# Changing a nanobody against the chaperone NapD

The target is the chaperone NapD from Gammaproteobacteria: MSIAGVLVHTRPERIDAVRTQLTQLPGVEIHAVTPEGKLVVTVEEDDERMTGETVMHMYDIDGVLSAAMIYHHFENDAAEQEASL

The starting nanobody, numbered sequentially rather than by an antibody scheme: EVQLLESGGGLVQPGGSLRLSCAASGRTSSLHAVGWFRQAPGKGREFVATILARVPFTYYGDSVKGRFTISRDNSKNTAYLQMNSLRAEDTAVYYCAALVKRDVYVDDQETYDYWGQGTQVTVSS

Predicted complex (target, then binder):
Amino acid sequence: MSIAGVLVHTRPERIDAVRTQLTQLPGVEIHAVTPEGKLVVTVEEDDERMTGETVMHMYDIDGVLSAAMIYHHFENDAAEQEASL
Amino acid sequence: EVQLLESGGGLVQPGGSLRLSCAASGRTSSLHAVGWFRQAPGKGREFVATILARVPFTYYGDSVKGRFTISRDNSKNTAYLQMNSLRAEDTAVYYCAALVKRDVYVDDQETYDYWGQGTQVTVSS
């Protein structure tokens, strides 16, 4: 199980359309939105390769200017204690 | 329920610095973000900064970007607002706020579920 935090930047007028398309991708949840078009999302998939593929698909969404991984957490890794609490 | 307690406010000269603290207690595991808002005399409440609890993401209002830094210490359930290069227009009551909802605009005061009582910051020579 792999979870990555991704910062998606979109044009402000495209925020709602991008939010809709992001939630259709496997394992994606939106956590926060800013008025300038920053979307903080997480991608949770079975492994790191699938997580990477999903992140790459974000670049193809119309209105997305950039998508950058800013955090990742592996479930079979001791980093779980860092994410709890 | 979550309770928020601000501290660190006071009187400071222009160009000076202050650090505000927001200690959270209660069911803090439900918190998604902690933010700061401020209200100057005769004005509405203005967004200052927010920090997410579980993802390394911060966001700042335009009027404080570059001068203020928000941070957190999860072991103490406390968020901090470091305010540098203070100006007279920074004079306000500063409120800590906490957000449990996801997929919301983090600069919108209406999305924040819990609020502190406020701490006064006065910038005067």

All structures and binding effects described here are computed predictions, not measurements.

## 1. Y59P

The binder's Y59, in CDR2, rests against the target's T34, P35 and E36. Would you call Y59P a gain or a loss for binding? A predicted loss against the parent sequence, meaning the best design so far. The mutant cannot be placed on the target with confidence, so its contacts are unknown. Proline may strain the backbone, but that is conjecture.

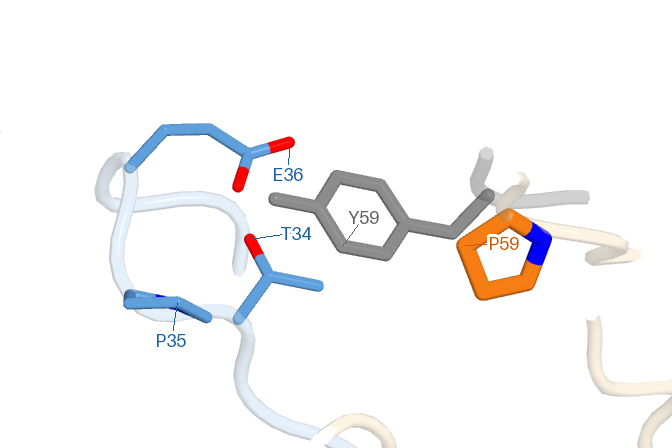
Y59P beside target T34, P35 and E36, with the old side chain in gray, the new one in orange and target residues in blue. Each close-up shows one of several predicted models, with close polar atoms joined by dashes; some don't hold up in repeat predictions, and the text doesn't count them.

## 2. Y59Q

Y59Q replaces the same ring with a flexible amide. Is a colleague right to expect weaker binding? No, predicted binding is comparable, and tyrosine stays. Glutamine keeps the contact with target T34 and hydrogen-bonds to E36 and K38, while binder F57 also reaches K38. These gains may offset the lost ring.

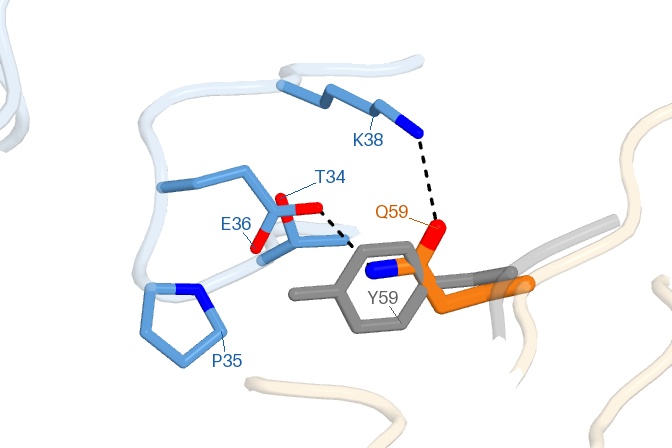
Y59Q with target T34, P35, E36 and K38.

## 3. Y59F

Y59F keeps the ring that lies on target T34, P35 and E36 but removes its hydroxyl. Could that boost affinity? No, predicted binding falls, and the change is dropped. A polar group may matter here, though the modelled complex is too uncertain to show why.

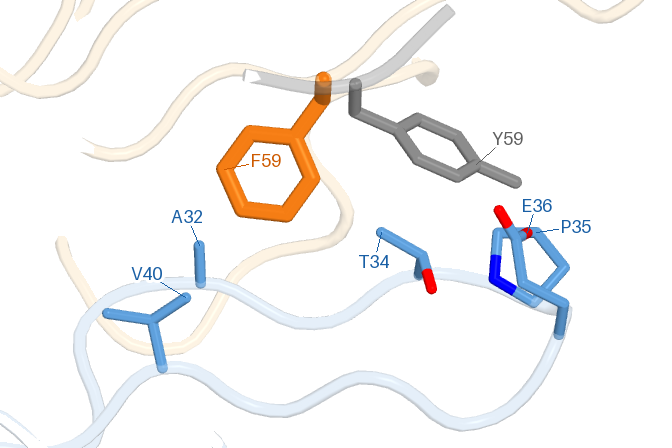
Y59F with target A32, T34, P35, E36 and V40.

## 4. L52E

Consider L52E, which puts a charge on a CDR2 position touching target A32 and V40. Does it raise, lower or preserve binding? The prediction preserves it, and leucine stays. Glutamate only grazes target H31, A32 and V40, and binder P56 leaves target Y71. The contacts do not explain why these losses cost so little.

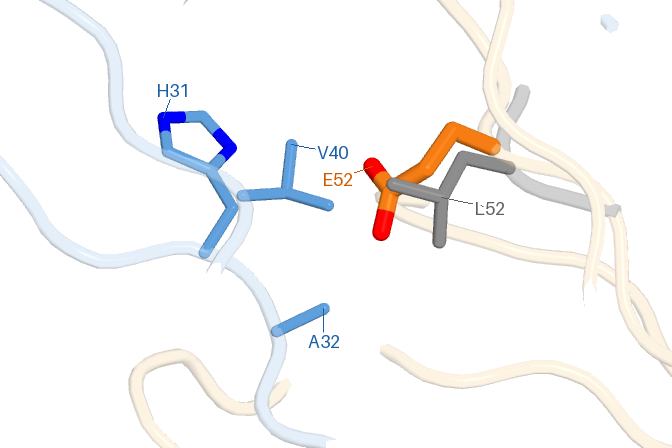
L52E with target H31, A32 and V40.

## 5. D103N

In CDR3, the binder's D103 forms a salt bridge with target R19 and hydrogen-bonds to it through the backbone. It also lies against target I30 and pairs, backbone to backbone, with I30 and H31. Is D103N a gain or a loss? A predicted gain, and it enters the parent sequence.

Asparagine replaces the salt bridge with a hydrogen bond and keeps everything else. A neutral amide of nearly the same shape may be easier to strip of water, or may sit better on this generally acidic target.

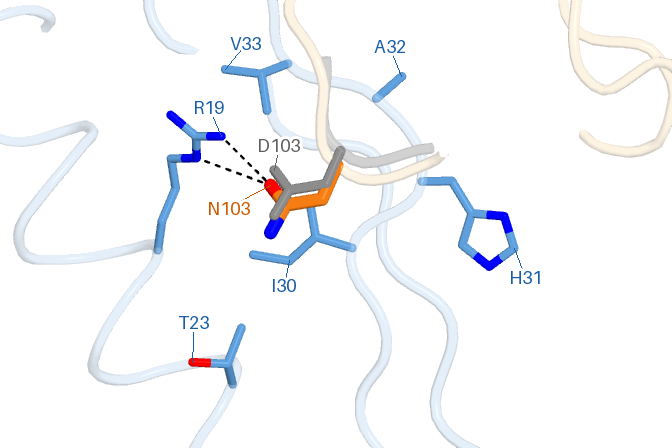
D103N with target R19, T23, I30, H31, A32 and V33.

## 6. Y105F

The binder's Y105, also in CDR3, covers target V33, T34 and P35. Does Y105F bind more poorly, as a colleague might suspect? No, computed binding is about the same, so tyrosine remains. Phenylalanine holds all three contacts and reaches target I15, suggesting that the hydroxyl contributes little.

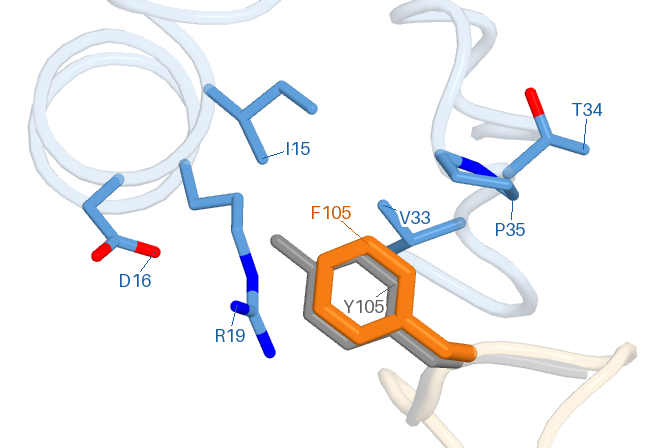
Y105F with target I15, D16, R19, V33, T34 and P35.

## 7. V55L

The binder's V55, in CDR2, touches target V40, I70 and Y71. Could V55L strengthen binding? Yes, the prediction improves, and leucine is carried forward alongside N103. It now lies against target H31 and T42. Its extra length probably lets it reach a part of the strand surface that valine misses.

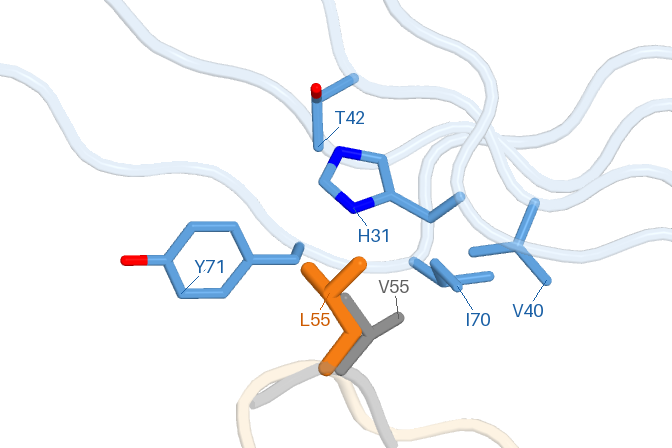
V55L with target H31, V40, T42, I70 and Y71.

## 8. V106I

Consider V106I, in CDR3, where valine touches target A32 and pairs with the backbone of V33. Does binding rise, fall or hold? It is predicted to hold, and valine stays. Isoleucine keeps both interactions and adds contact with target T34. Both side chains branch close to the backbone and suit a strand, which may make them interchangeable.

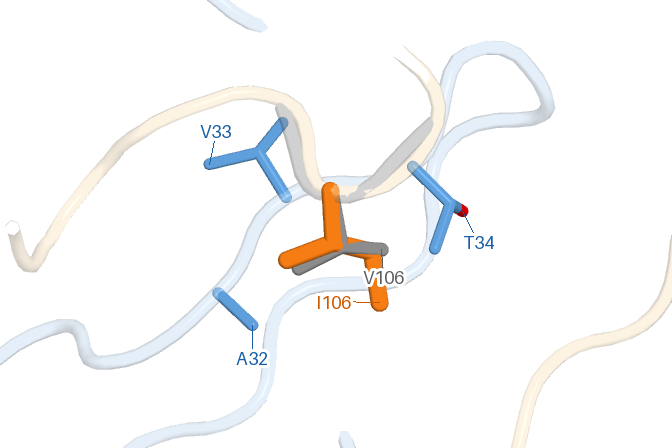
V106I with target A32, V33 and T34.

## 9. L55H

The binder's L55 rests on target H31 and T42. What would you make of L55H, gain or loss? The prediction is a wash, so leucine remains. Histidine touches target H31 and V40 and hydrogen-bonds to Y71. Both residues reach H31 where valine does not, so reach may count for more than a purely hydrocarbon side chain.

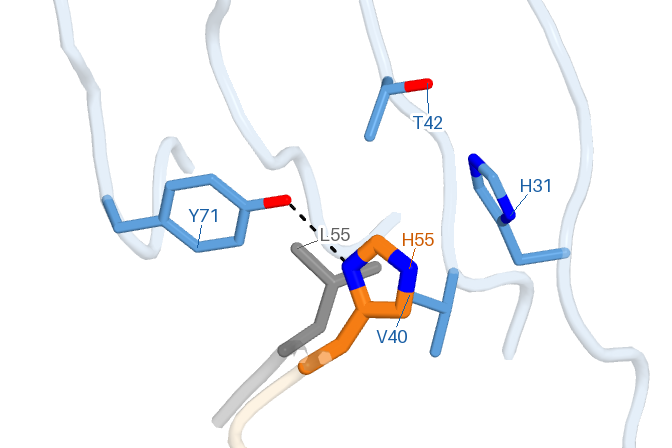
L55H with target H31, V40, T42 and Y71.

## 10. N103Q

N103Q lengthens by one carbon the binder residue that bonds to target R19 and the backbone of I30 and H31. Is it true that this weakens binding? Yes, predicted binding is far weaker, and asparagine stays.

Glutamine still touches I30 and keeps the backbone bond with R19, but the other bond to R19 and the pairing with I30 and H31 disappear. Binder R102 also stops nestling against target E29. The longer side chain seems to push the loop out of position.

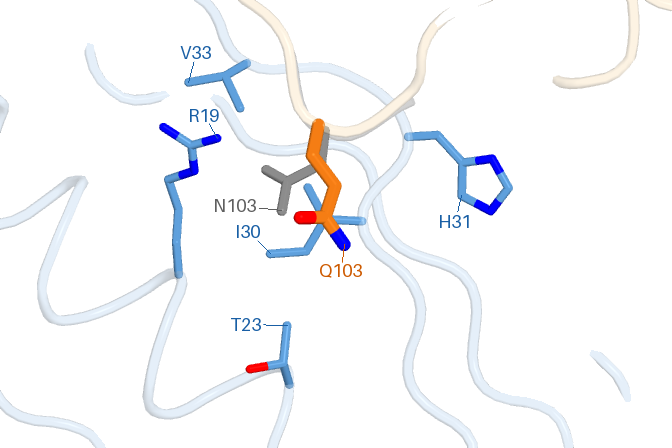
N103Q with target R19, T23, I30, H31 and V33.

## 11. Y105L

In the current parent sequence, Y105 touches target I15 as well as V33, T34 and P35. Could Y105L improve affinity? No, modelled binding drops sharply, and the change is discarded. Leucine loses I15 while keeping the other three, and a new hydrogen bond from binder Y59 to target E36 does not compensate. A broad, flat ring probably covers this patch better than a branched chain.

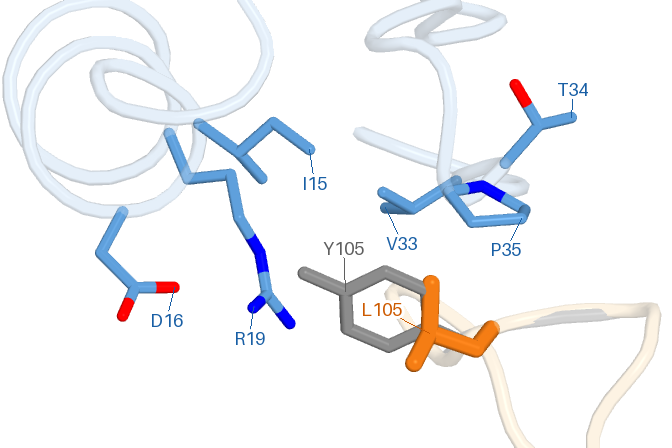
Y105L with target I15, D16, R19, V33, T34 and P35.

## 12. Y105Q

Consider Y105Q, which offers an amide to those same four target residues. Does it raise, lower or preserve binding? It lowers predicted binding greatly, so tyrosine stays. Only the contact with target V33 survives, although binder Y59 again bonds to E36. Glutamine appears too slender and polar for this largely nonpolar patch.

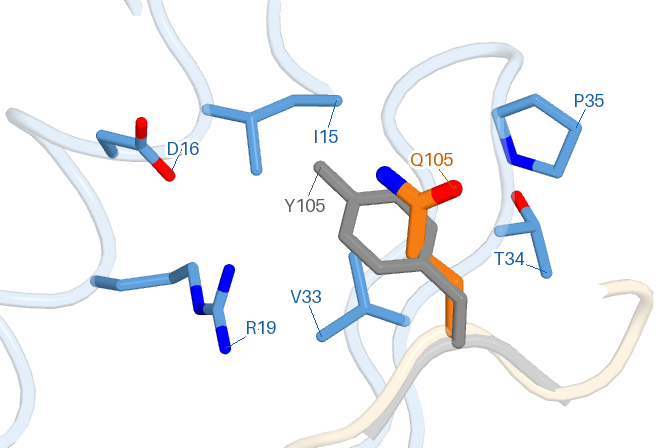
Y105Q with target I15, D16, R19, V33, T34 and P35.

## 13. H32N

The binder's H32, in CDR1, leans on the target's H31 and hydrogen-bonds to its backbone. Is H32N a gain or a loss? A computed gain, and it joins L55 and N103 in the parent sequence.

Asparagine keeps the hydrogen bond without leaning on H31. Elsewhere, binder F57 gains contact with target K38, and binder R102 loses its close packing with target E29. The smaller residue may relieve crowding, but the contacts give no clear explanation.

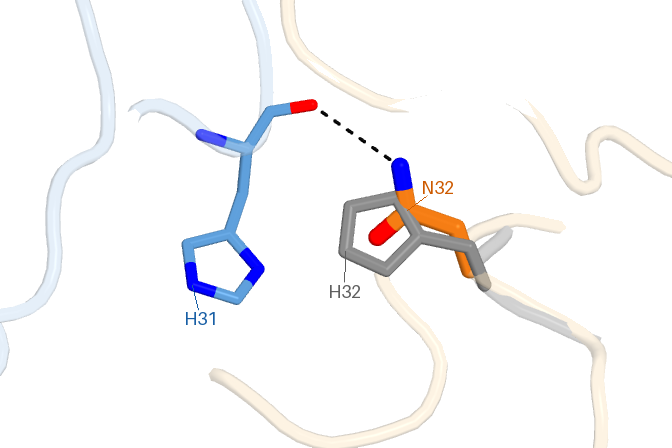
H32N in the binder, with target H31.

## 14. N103L

N103L puts a hydrocarbon of similar size in place of the amide that engages target R19, I30 and H31. Would a colleague be right to expect poorer binding? Yes, the predicted loss is large, and asparagine is retained. Leucine merely brushes target H31 and V33, with every hydrogen bond at this position gone, though binder L55 picks up target Y71. Evidently size is not enough, and polarity is probably needed too.

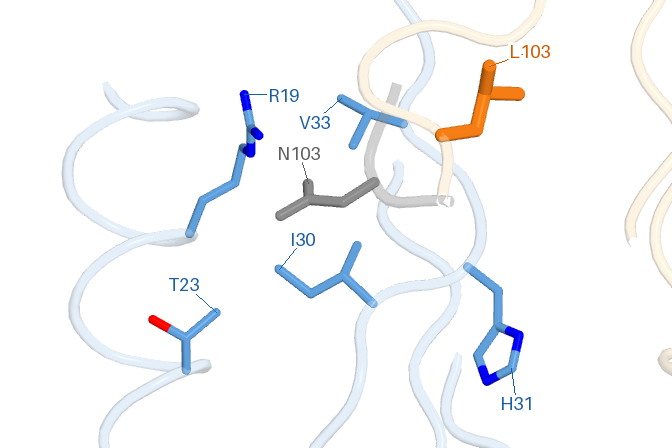
N103L with target R19, T23, I30, H31 and V33.

## 15. Y59S

Y59S shrinks the binder residue lying on target T34, P35 and E36 to a small alcohol. Could this boost binding? No, it is predicted to stay level, and tyrosine remains. Serine hardly reaches T34, while binder L55 gains target Y71 and binder F57 loses target K38.

The tolerated residues here, tyrosine, glutamine and serine, all have polar side chains, unlike proline and phenylalanine. That hints at a preference, though serine's scant contact leaves the cause unclear.

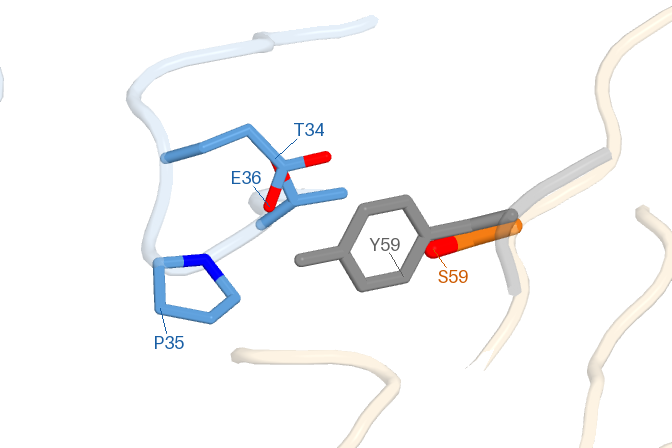
Y59S with target T34, P35 and E36.

## 16. N103E

Consider N103E, which restores a negative charge, on a longer side chain, where asparagine meets target R19, I30 and H31. Does binding rise, fall or hold? It falls steeply in the prediction, and asparagine stays.

Glutamate keeps the I30 interactions and the backbone bond with R19, but forms no salt bridge and loses the pairing with H31. Binder L55 again gains target Y71, and F57 loses K38. As with glutamine, the extra carbon seems to spoil the fit.

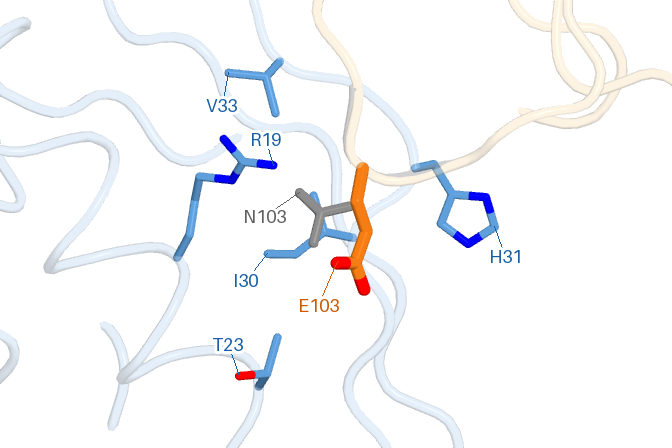
N103E with target R19, T23, I30, H31 and V33.

## 17. F57W

The binder's F57, in CDR2, lies across target L7, T34, K38 and V40. Is F57W a gain or a loss? Neither, by prediction, so phenylalanine stays. Tryptophan keeps T34 and V40 but trades L7 and K38 for A32 and I70.

Its neighbors adjust: binder L55 reaches target Y71 and Y59 bonds to E36, while binder L52, P56 and Y59 lose target A32, I70 and P35, respectively. The larger ring seems to redistribute contact without net benefit.

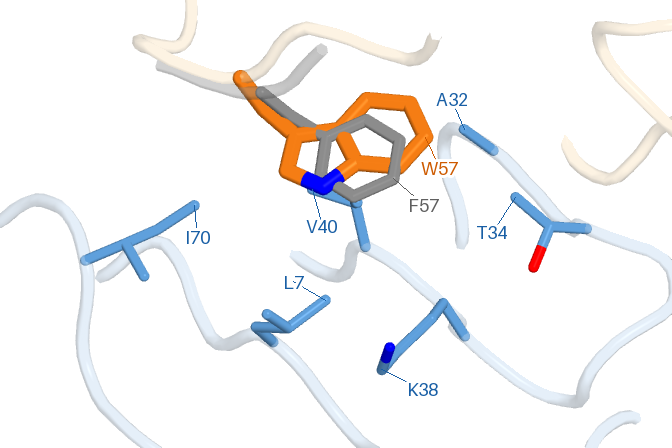
F57W with target L7, A32, T34, K38, V40 and I70.

## 18. Y105Q with N32 present

The parent sequence now carries N32, and its Y105 still covers target I15, V33, T34 and P35. Is it true that Y105Q weakens binding in this setting? Yes, predicted binding is weaker, though less dramatically than before, and tyrosine is kept. Glutamine again touches only V33, and binder F57 loses target K38. The missing ring is the likely cause in both settings.

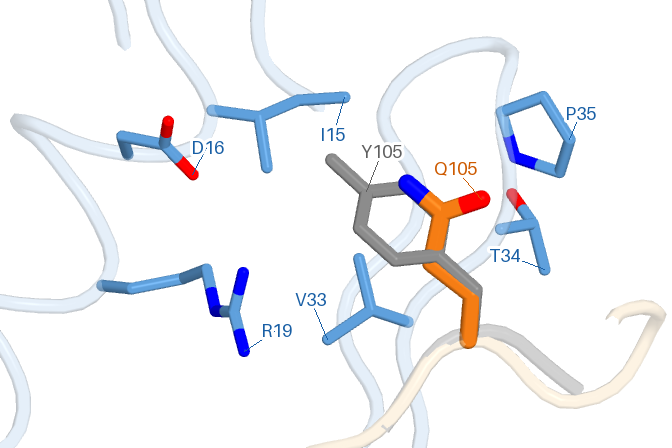
Y105Q with target I15, D16, R19, V33, T34 and P35.

## The final design

The best design carries H32N + V55L + D103N. It is predicted to bind far better than the start, with a confidently modelled interface.

Its sequence is: EVQLLESGGGLVQPGGSLRLSCAASGRTSSLNAVGWFRQAPGKGREFVATILARLPFTYYGDSVKGRFTISRDNSKNTAYLQMNSLRAEDTAVYYCAALVKRNVYVDDQETYDYWGQGTQVTVSS

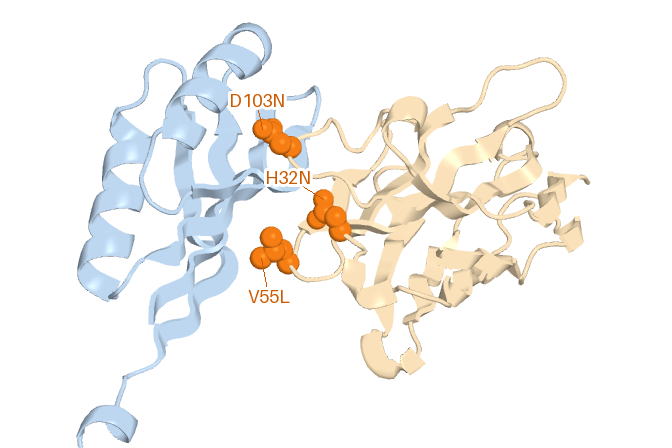
The final complex, with the target in pale blue, the binder in pale orange and the side chains that differ from the start as orange spheres.

## What does NapD want from a binder?

The predictions favor a CDR3 that runs along the target's strand, with binder N103 pairing to the backbone of target I30 and H31, and binder V104 and V106 to that of V33. Position 103 does best with a short, neutral, polar side chain that also bonds to target R19. Position 105 favors an aromatic ring, tyrosine or phenylalanine, over target I15, V33, T34 and P35. Binder R102 adds a salt bridge to target E29, although no mutant tests its worth.

Around this core, the predictions favor asparagine over histidine at binder position 32, and a side chain at 55 long enough to reach target H31, such as leucine or histidine. There is more freedom elsewhere: 57 accepts phenylalanine or tryptophan, 106 valine or isoleucine, 52 leucine or glutamate, and 59 any of the polar residues tried.

The changes to avoid, on these predictions, are lengthening 103 or making it nonpolar, removing the ring at 105, and, with less certainty about the structure, placing proline or phenylalanine at 59.